Substitutions in a nanobody directed at Alteribacillus thioredoxin

The target is thioredoxin from Alteribacillus: MENETSILLFSKEENLYEEKPYYQALLHLNKQCGNEEMNIKIVSANNNDLVKYLGIKTFPSLYVMEGKNMQSVYEGEADSFNIETFLKKNIRCEKGKEMND

The starting nanobody, numbered sequentially along its chain: EVQLVESGGGLVQAGGSLRLSCAASGFTFSIIEMTWYRQAPGKEREWVAAIILGTDIKYADSVKGRFTISRDNSKNTVYLQMNSLKPEDTAVYYCNVFVDDDNDLAYDYWGQGTQVTVSS

A model of the two together, with the target as the first chain:
Amino acid sequence: MENETSILLFSKEENLYEEKPYYQALLHLNKQCGNEEMNIKIVSANNNDLVKYLGIKTFPSLYVMEGKNMQSVYEGEADSFNIETFLKKNIRCEKGKEMND
Amino acid sequence: EVQLVESGGGLVQAGGSLRLSCAASGFTFSIIEMTWYRQAPGKEREWVAAIILGTDIKYADSVKGRFTISRDNSKNTVYLQMNSLKPEDTAVYYCNVFVDDDNDLAYDYWGQGTQVTVSS
Repeated sequence: MENETSILLFSKEENLYEEKPYYQALLHLNKQCGNEEMNIKIVSANNNDLVKYLGIKTFPSLYVMEGKNMQSVYEGEADSFNIETFLKKNIRCEKGKEMND
Repeated sequence: EVQLVESGGGLVQAGGSLRLSCAASGFTFSIIEMTWYRQAPGKEREWVAAIILGTDIKYADSVKGRFTISRDNSKNTVYLQMNSLKPEDTAVYYCNVFVDDDNDLAYDYWGQGTQVTVSS
């Protein structure tokens, strides 16, 4: 419980339409992992303490957190397949309690 | 067969209110994002308000505190409550629904638009 995975998408609101592949990839992750265990948040780039704390300079960027610790980051192309590939490598779904479809 | 029908536009005095509706029909897809856009003559289309992944609500700075996006899941309808309207809110308002089908293919659907005109 204490080490639950959190996924933070740091969004630049001017580019909302261009961020759609990220939203699709996150929806697919929820379907695969039994979304009740995933804490997905979309964080605005504007005036955000986390952006300053983490030193984020590329938007959008996708951060995988385990509890309070940053584990990995994706800053690549806005492509649903590449984003899903990143998520699959860096997110561990609980097998005994998760939807496997 | 997928249809998005916007309604609720019209002519209103500055300071007034309008409520836009976007009724979606003809699909059973998972909804990724529901967004209102607007386009004034001679300007680029811009997003106004969005519901992302069912729970994250975003507003453009120009409408924060005046517009409210909401959704009625039982009717597959998204609403935009527009209060304290200003002449610069004059535009054609479009509903955009981004969906994921049973084969994990994503589709953008757009409504035909509804005119909002705010007189000074």

All structures here are computed, and every effect on binding is a prediction that no experiment has checked.

Trial 1 takes the starting nanobody as the template. Its D56, in CDR2, lies against target I42, and its F98, in CDR3, against target K20. What happens with D56->E and F98->G?

Result: The variant ranks lower and cannot be placed reliably on the target. Glutamate keeps a charge beside a hydrophobic residue, while glycine removes the ring that covered K20. The lost ring is a plausible cause, though the effects cannot be separated.

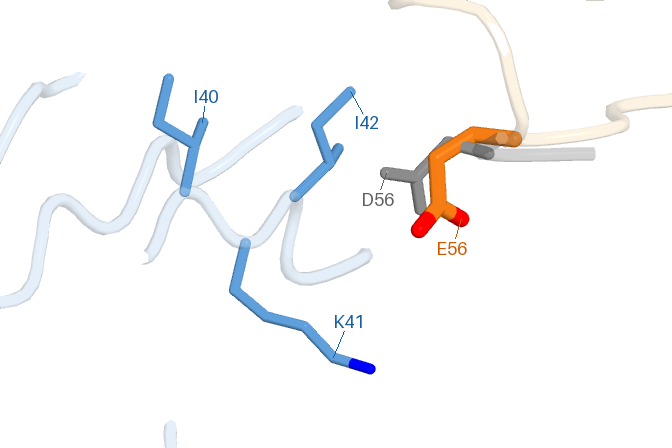
D56->E near target I40, K41 and I42, with the old side chain gray, the new one orange and target residues blue. Dashes in these pictures mark polar contacts in a single prediction; the discussion ignores those that don't recur across predictions.

In trial 2, binder I32 in CDR1 rests on target Y23, Q24 and L27, while binder K58 in CDR2 touches target I42 and hydrogen bonds to its backbone. How do I32->D and K58->L fare?

Result: They are predicted to be strongly deleterious, and the binding position becomes uncertain. Aspartate probably suits this largely nonpolar helix face poorly, and leucine's side chain cannot donate a hydrogen bond.

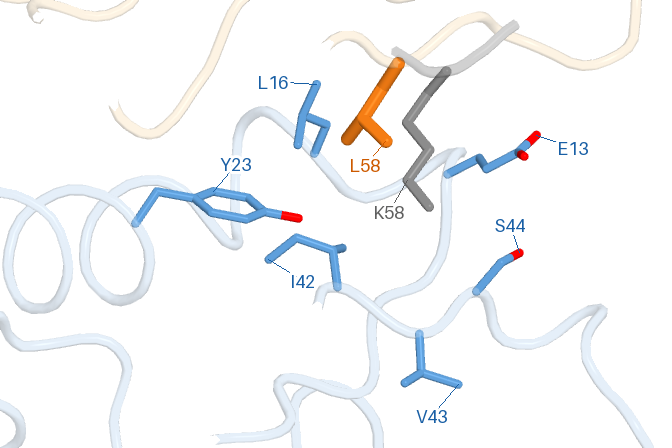
K58->L with target E13, L16, Y23 and I42 to S44.

Trial 3 tries L53->E and D108->F. Binder L53 in CDR2 meets target L26 and L27. Binder D108 in CDR3 hydrogen bonds to target Y17 and forms a salt bridge with target K20. What follows from exchanging hydrophobic and acidic character at these sites?

Result: The variant ranks far lower, with no dependable model of the complex. A charge among leucines is likely costly, and phenylalanine can make neither of D108's polar bonds.

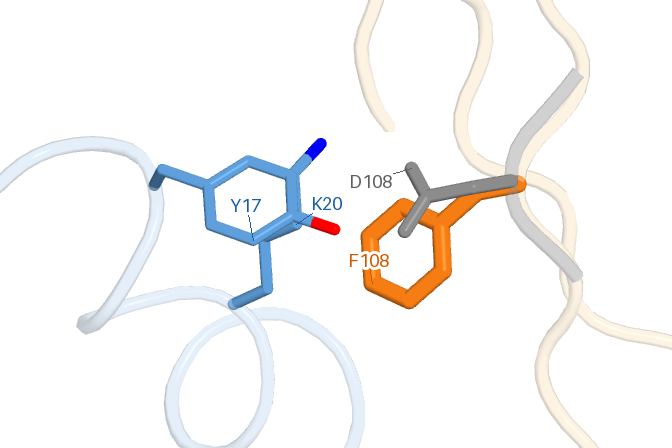
D108->F with target Y17 and K20, the variant laid onto the template's pose.

Trial 4 combines E33->Q with D56->I. Binder E33 in CDR1 forms a salt bridge with target K20 and leans on target Y23, while D56 touches target I42. What does removing both charges do?

Result: The modelled interface improves, and this variant becomes the template. Q33 still touches Y23 but lacks the salt bridge, and binder D108 loses its hydrogen bond to target Y17. I56 sits against I42, so a better hydrophobic match there may outweigh those losses.

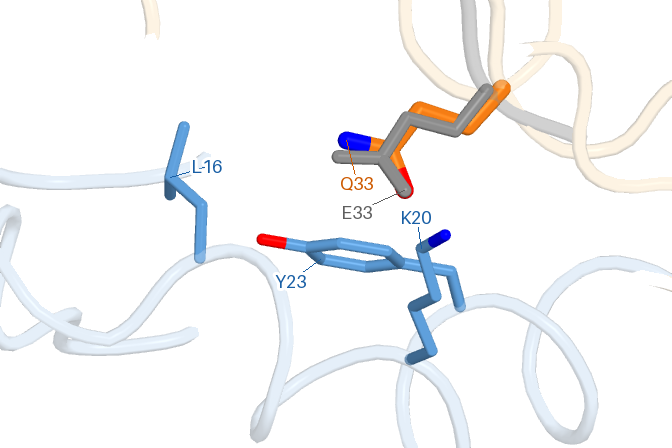
E33->Q with target L16, K20 and Y23.

Trial 5 concerns CDR3, where F98 covers target K20. Binder D100 touches target L27, hydrogen bonds to target Q24 and H28, and pairs with target K31. What should we expect from F98->D and D100->Q?

Result: The pair is expected to reduce affinity sharply, and no clear binding position emerges. An aspartate at 98 might attract K20, but it cannot replace the ring's broad surface, and glutamine gives up the charge facing K31. Either could be responsible.

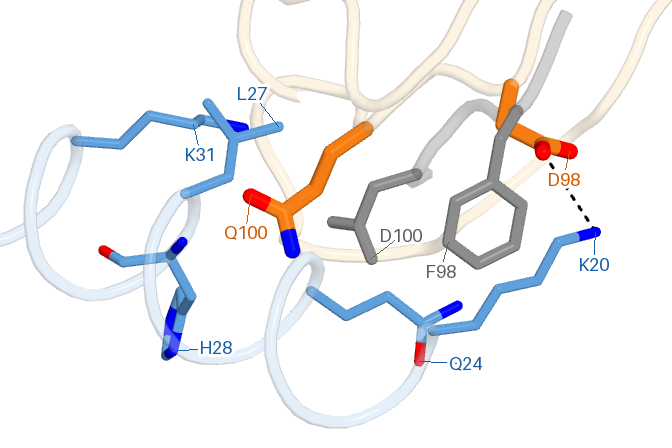
D100->Q and F98->D with target K20, Q24, L27, H28 and K31.

Trial 6 shortens two side chains with I52->V and N96->S. Binder I52 in CDR2 contacts target Y23 and I42, and binder N96 in CDR3 hydrogen bonds to target K20. How does the interface respond?

Result: It deteriorates in the model. V52 keeps both neighbours and binder Q33 now touches target L16, but S96 makes no lasting contact. Serine is probably too short to reach K20, and valine may fill its space less completely.

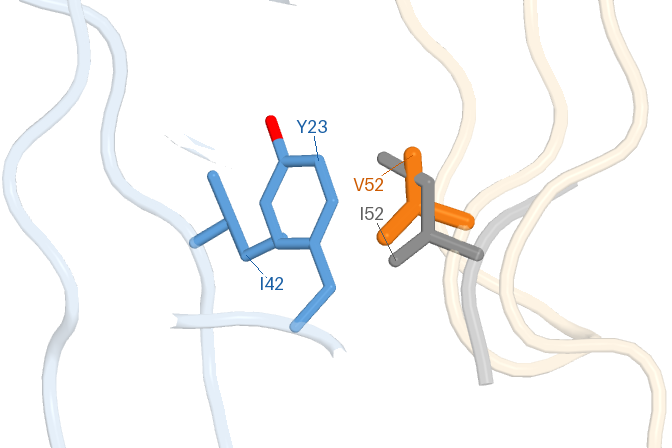
I52->V with target Y23 and I42.

Trial 7 brings L53->I and D108->Y. L53 lies among the target's leucines, and D108 still pairs with target K20 in this template. What do a leucine isomer and a tyrosine do here?

Result: The variant falls far below the template, and its placement is unreliable. Isoleucine remains hydrophobic but branches nearer the backbone, which may spoil the fit. Tyrosine adds bulk and removes the charge.

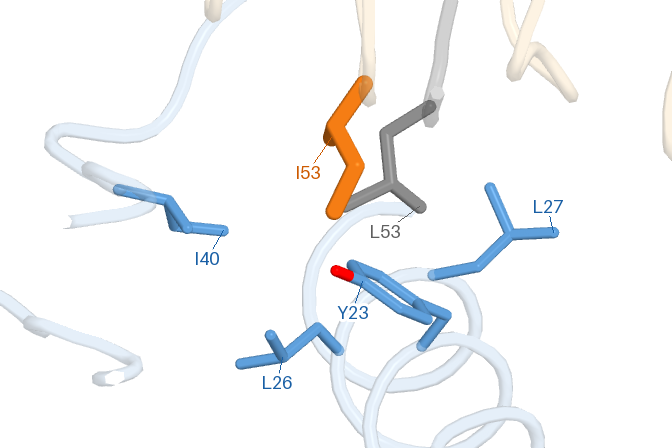
L53->I with target Y23, L26, L27 and I40.

Trial 8 makes Q33->E and L105->N. Binder Q33 rests on target Y23, and binder L105 in CDR3 only grazes target Q24. Which way does the ranking move?

Result: The variant ranks higher and becomes the template, retaining I56. E33 recovers its salt bridge to target K20, D108 again hydrogen bonds to target Y17, and binder framework residue W110 touches Y17 too. N105 stays marginal. The restored charge is the likelier explanation, though it is not tested alone. If so, the gain in trial 4 probably came from I56.

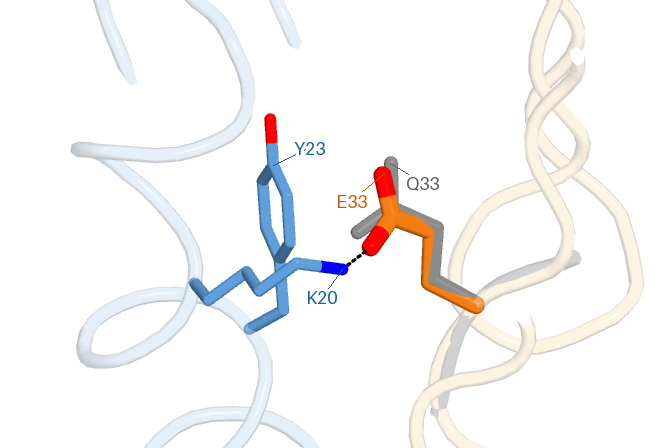
Q33->E with target K20 and Y23.

In trial 9, binder L53 touches target L26, L27 and I40. Binder D104 in CDR3 lies against target H28, pairs with target K31 and hydrogen bonds through its backbone to target Q24. What comes of the conservative substitutions L53->V and D104->E?

Result: The modelled interface deteriorates greatly. V53 leaves its hydrophobic patch and touches target Y23 instead. E104 keeps the Q24 and H28 contacts but loses K31, which pairs with binder D102, and it approaches the like charge of target E84. Side-chain length seems to matter at both sites.

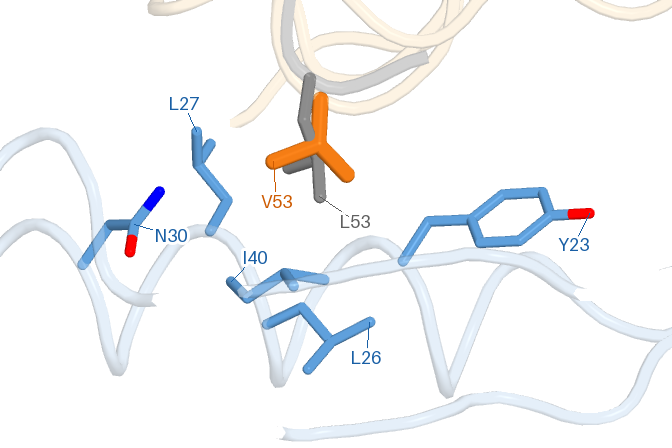
L53->V with target Y23, L26, L27, N30 and I40.

Trial 10 pairs S30->Y with I52->S. Binder S30 in CDR1 just brushes target L27 and K31, while I52 contacts target Y23 and I42. What happens when one residue grows and the other shrinks?

Result: The combination is predicted to be highly deleterious, and the complex cannot be modelled with confidence. Serine probably leaves a gap between Y23 and I42, and tyrosine may also crowd the edge of the site.

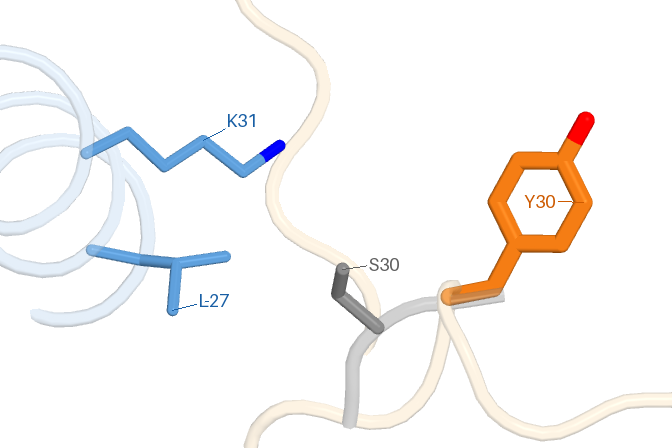
S30->Y with target L27 and K31, the variant laid onto the template's pose.

Trial 11 makes I31->V and M34->T in CDR1. Neither original binder residue touches the target consistently. What effect do they have?

Result: They are predicted to be beneficial, and both enter the template. V31 and T34 make no persistent target contact either, so contacts do not explain the gain. An effect on the loop carrying I32 and E33 is conceivable.

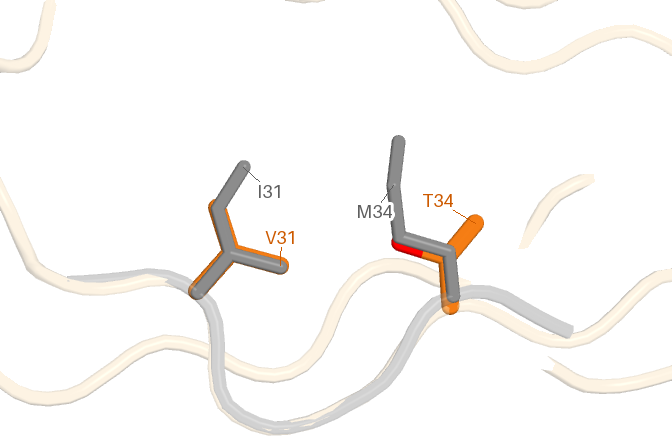
I31->V and M34->T, with no target residue close enough to be drawn.

Trial 12 tests E33->A and D101->G. Binder E33 engages target K20 and Y23, whereas binder D101 in CDR3 only skims target K31. How does trimming both side chains turn out?

Result: The variant ranks much lower. A33 hardly reaches Y23, and G101 has no regular contact. Binder D108 picks up K20, but binder F98 and A106 lose target Q24, and binder D104 loses target H28. Unlike glutamine, alanine gives up most of the Y23 contact as well as the charge, which may matter. Glycine may also loosen CDR3.

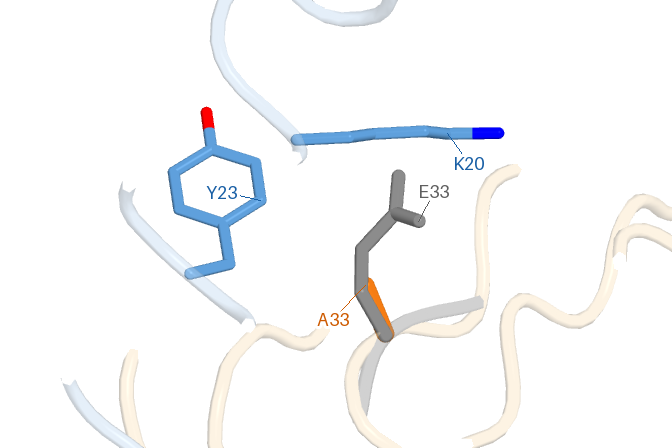
E33->A with target K20 and Y23.

Trial 13 introduces L53->N and D104->L. L53 occupies the patch formed by target L26, L27 and I40, and D104 meets target Q24, H28 and K31. What is the effect of moving the leucine from one site to the other?

Result: A large loss of affinity is expected, with no convincing placement of the nanobody. Asparagine is probably too polar for the patch, and leucine cannot pair with K31.

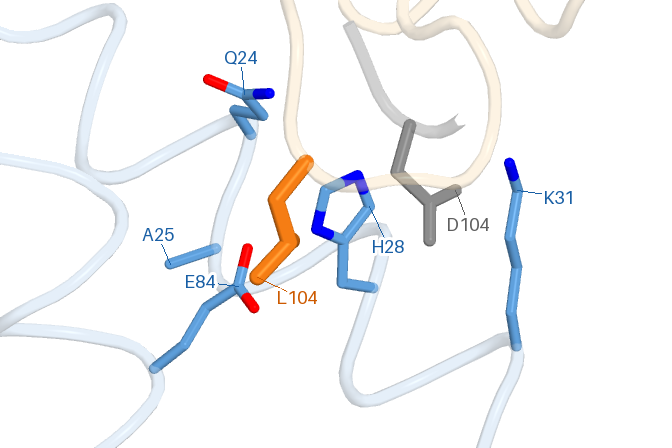
D104->L with target Q24, A25, H28, K31 and E84, the variant laid onto the template's pose.

In trial 14, binder F98 spans target K20 and Q24, and binder D108 touches and hydrogen bonds to target Y17. How do F98->I and D108->I compare?

Result: They rank far below the template and leave the binding position unresolved. Isoleucine offers neither a flat ring nor a hydrogen-bonding side chain, so both sites may suffer.

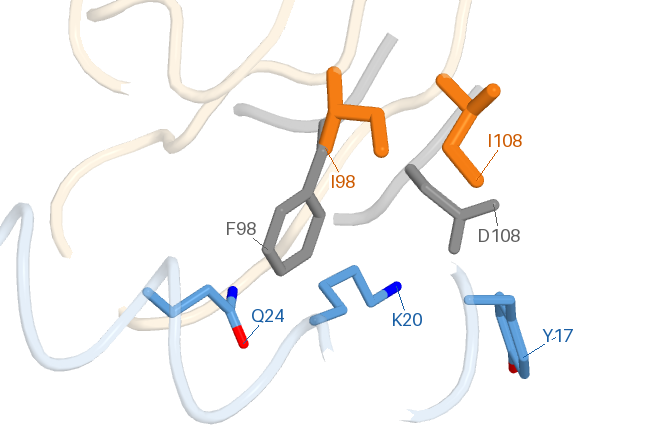
F98->I and D108->I with target Y17, K20 and Q24.

Trial 15 applies E33->I and N96->D. Both binder residues engage target K20, E33 by a salt bridge and N96 by a hydrogen bond. What happens when the negative charge moves from 33 to 96?

Result: The modelled interface becomes much poorer. I33 keeps target Y23, but D96 scarcely meets K20, which pairs with binder D108. Binder K58 trades the backbone of target I42 for a hydrogen bond to target S11, and binder F98 and A106 lose target Q24. A nearby acid apparently cannot replace the original arrangement around K20.

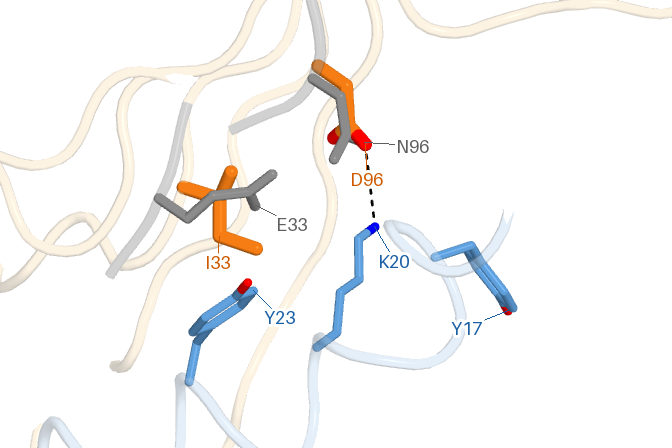
E33->I and N96->D with target Y17, K20 and Y23.

Trial 16 uses N96->L and D101->N. Binder N96 hydrogen bonds to target K20, and D101 lies at the fringe of target K31. What do you predict?

Result: The pair is expected to reduce affinity substantially. L96 only brushes K20, and N101 has no stable contact. Binder S30 gains a hydrogen bond to K31 and binder D108 a salt bridge to K20, while binder F98 loses target Q24. As with serine and aspartate at 96, the hydrogen bond to K20 disappears, suggesting that asparagine has the appropriate reach and polarity.

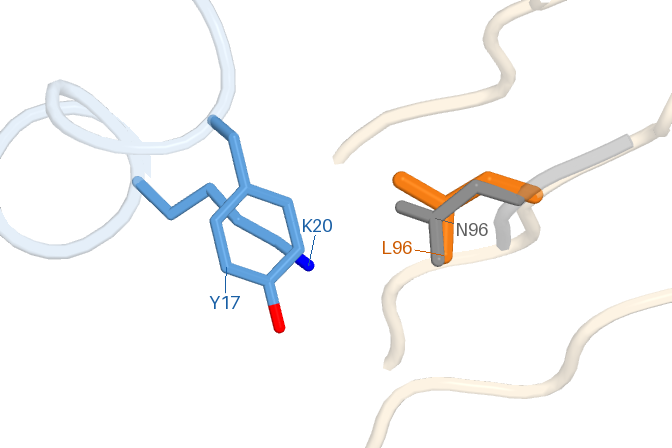
N96->L with target Y17 and K20.

Trial 17 introduces charges with S30->K and I52->E. Binder S30 sits at the margin of target L27 and K31, and I52 lies against target Y23 and I42. How does the target receive them?

Result: The prediction is strongly deleterious, and no trustworthy complex is obtained. Glutamate would put a charge against a nonpolar surface, and the new lysine may repel K31.

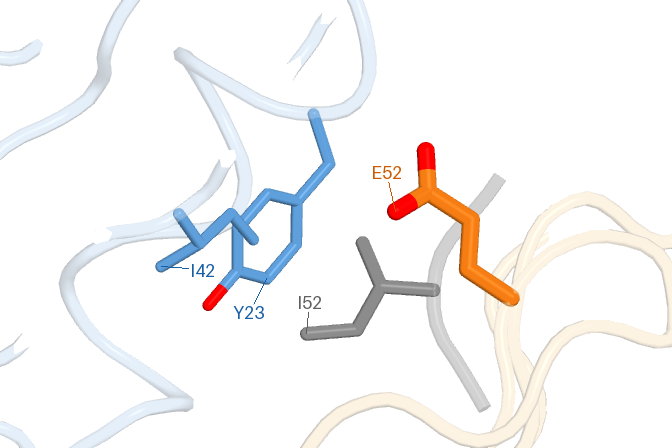
I52->E with target Y23 and I42, the variant laid onto the template's pose.

Trial 18 makes D100->N and D104->Y. Both binder aspartates touch target H28 and pair with target K31, and D100 also touches target L27. How do neutral, hydrogen-bonding replacements perform?

Result: The variant ranks far lower. N100 keeps its hydrogen bond to H28 but loses L27. Y104 keeps H28 and the backbone bond to target Q24, and adds a hydrogen bond to target E84. Binder S30 bonds to K31, while binder A106 loses Q24. Both salt bridges are gone, and the new hydrogen bonds apparently do not compensate.

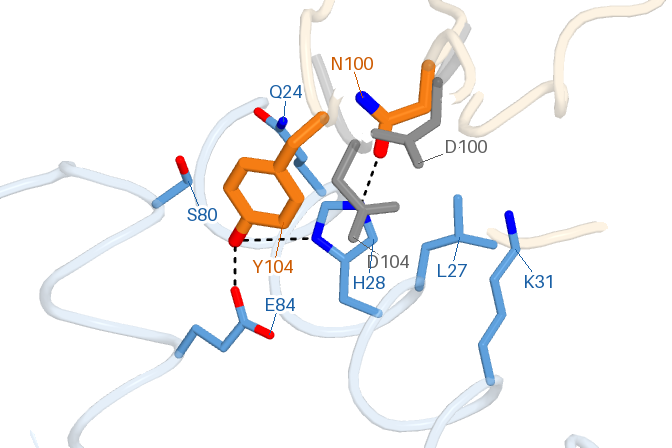
D100->N and D104->Y with target Q24, L27, H28, K31, S80 and E84.

The best design is the template from trial 11, carrying I31->V, M34->T, D56->I and L105->N. It ranks far higher than the start, and its interface is predicted with confidence.

Its sequence is: EVQLVESGGGLVQAGGSLRLSCAASGFTFSVIETTWYRQAPGKEREWVAAIILGTIIKYADSVKGRFTISRDNSKNTVYLQMNSLKPEDTAVYYCNVFVDDDNDNAYDYWGQGTQVTVSS

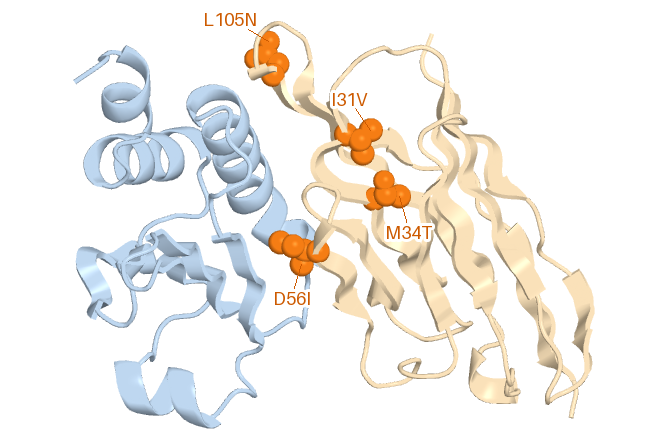
The final complex, with the target pale blue, the binder pale orange and the side chains that differ from the start as orange spheres.

What does this target want from a binder? Because substitutions came in pairs, preferences at single positions remain inferences. The predictions favor hydrophobic side chains over target Y23, L26, L27, I40 and I42, supplied by binder I32, I52, L53 and I56. Shape appears to count too, since variants with isoleucine or valine at 53 fare much worse.

Around target K20, the predictions favor an acid at binder 33, asparagine at 96 and phenylalanine at 98. Target H28 and K31 are best met by the short acids D100 and D104, and target Y17 by D108, with W110 alongside. Binder K58 bonds to the backbone of target I42 and pairs with target E13, while framework W47, never varied, contacts target E13 and L16.

The predictions argue against charged or small polar residues on the hydrophobic patch, hydrophobic replacements for the polar partners of Y17, K20 and K31, and a longer acid near target E84. They leave room for change at binder 31, 34 and 105, which make little or no contact with the target.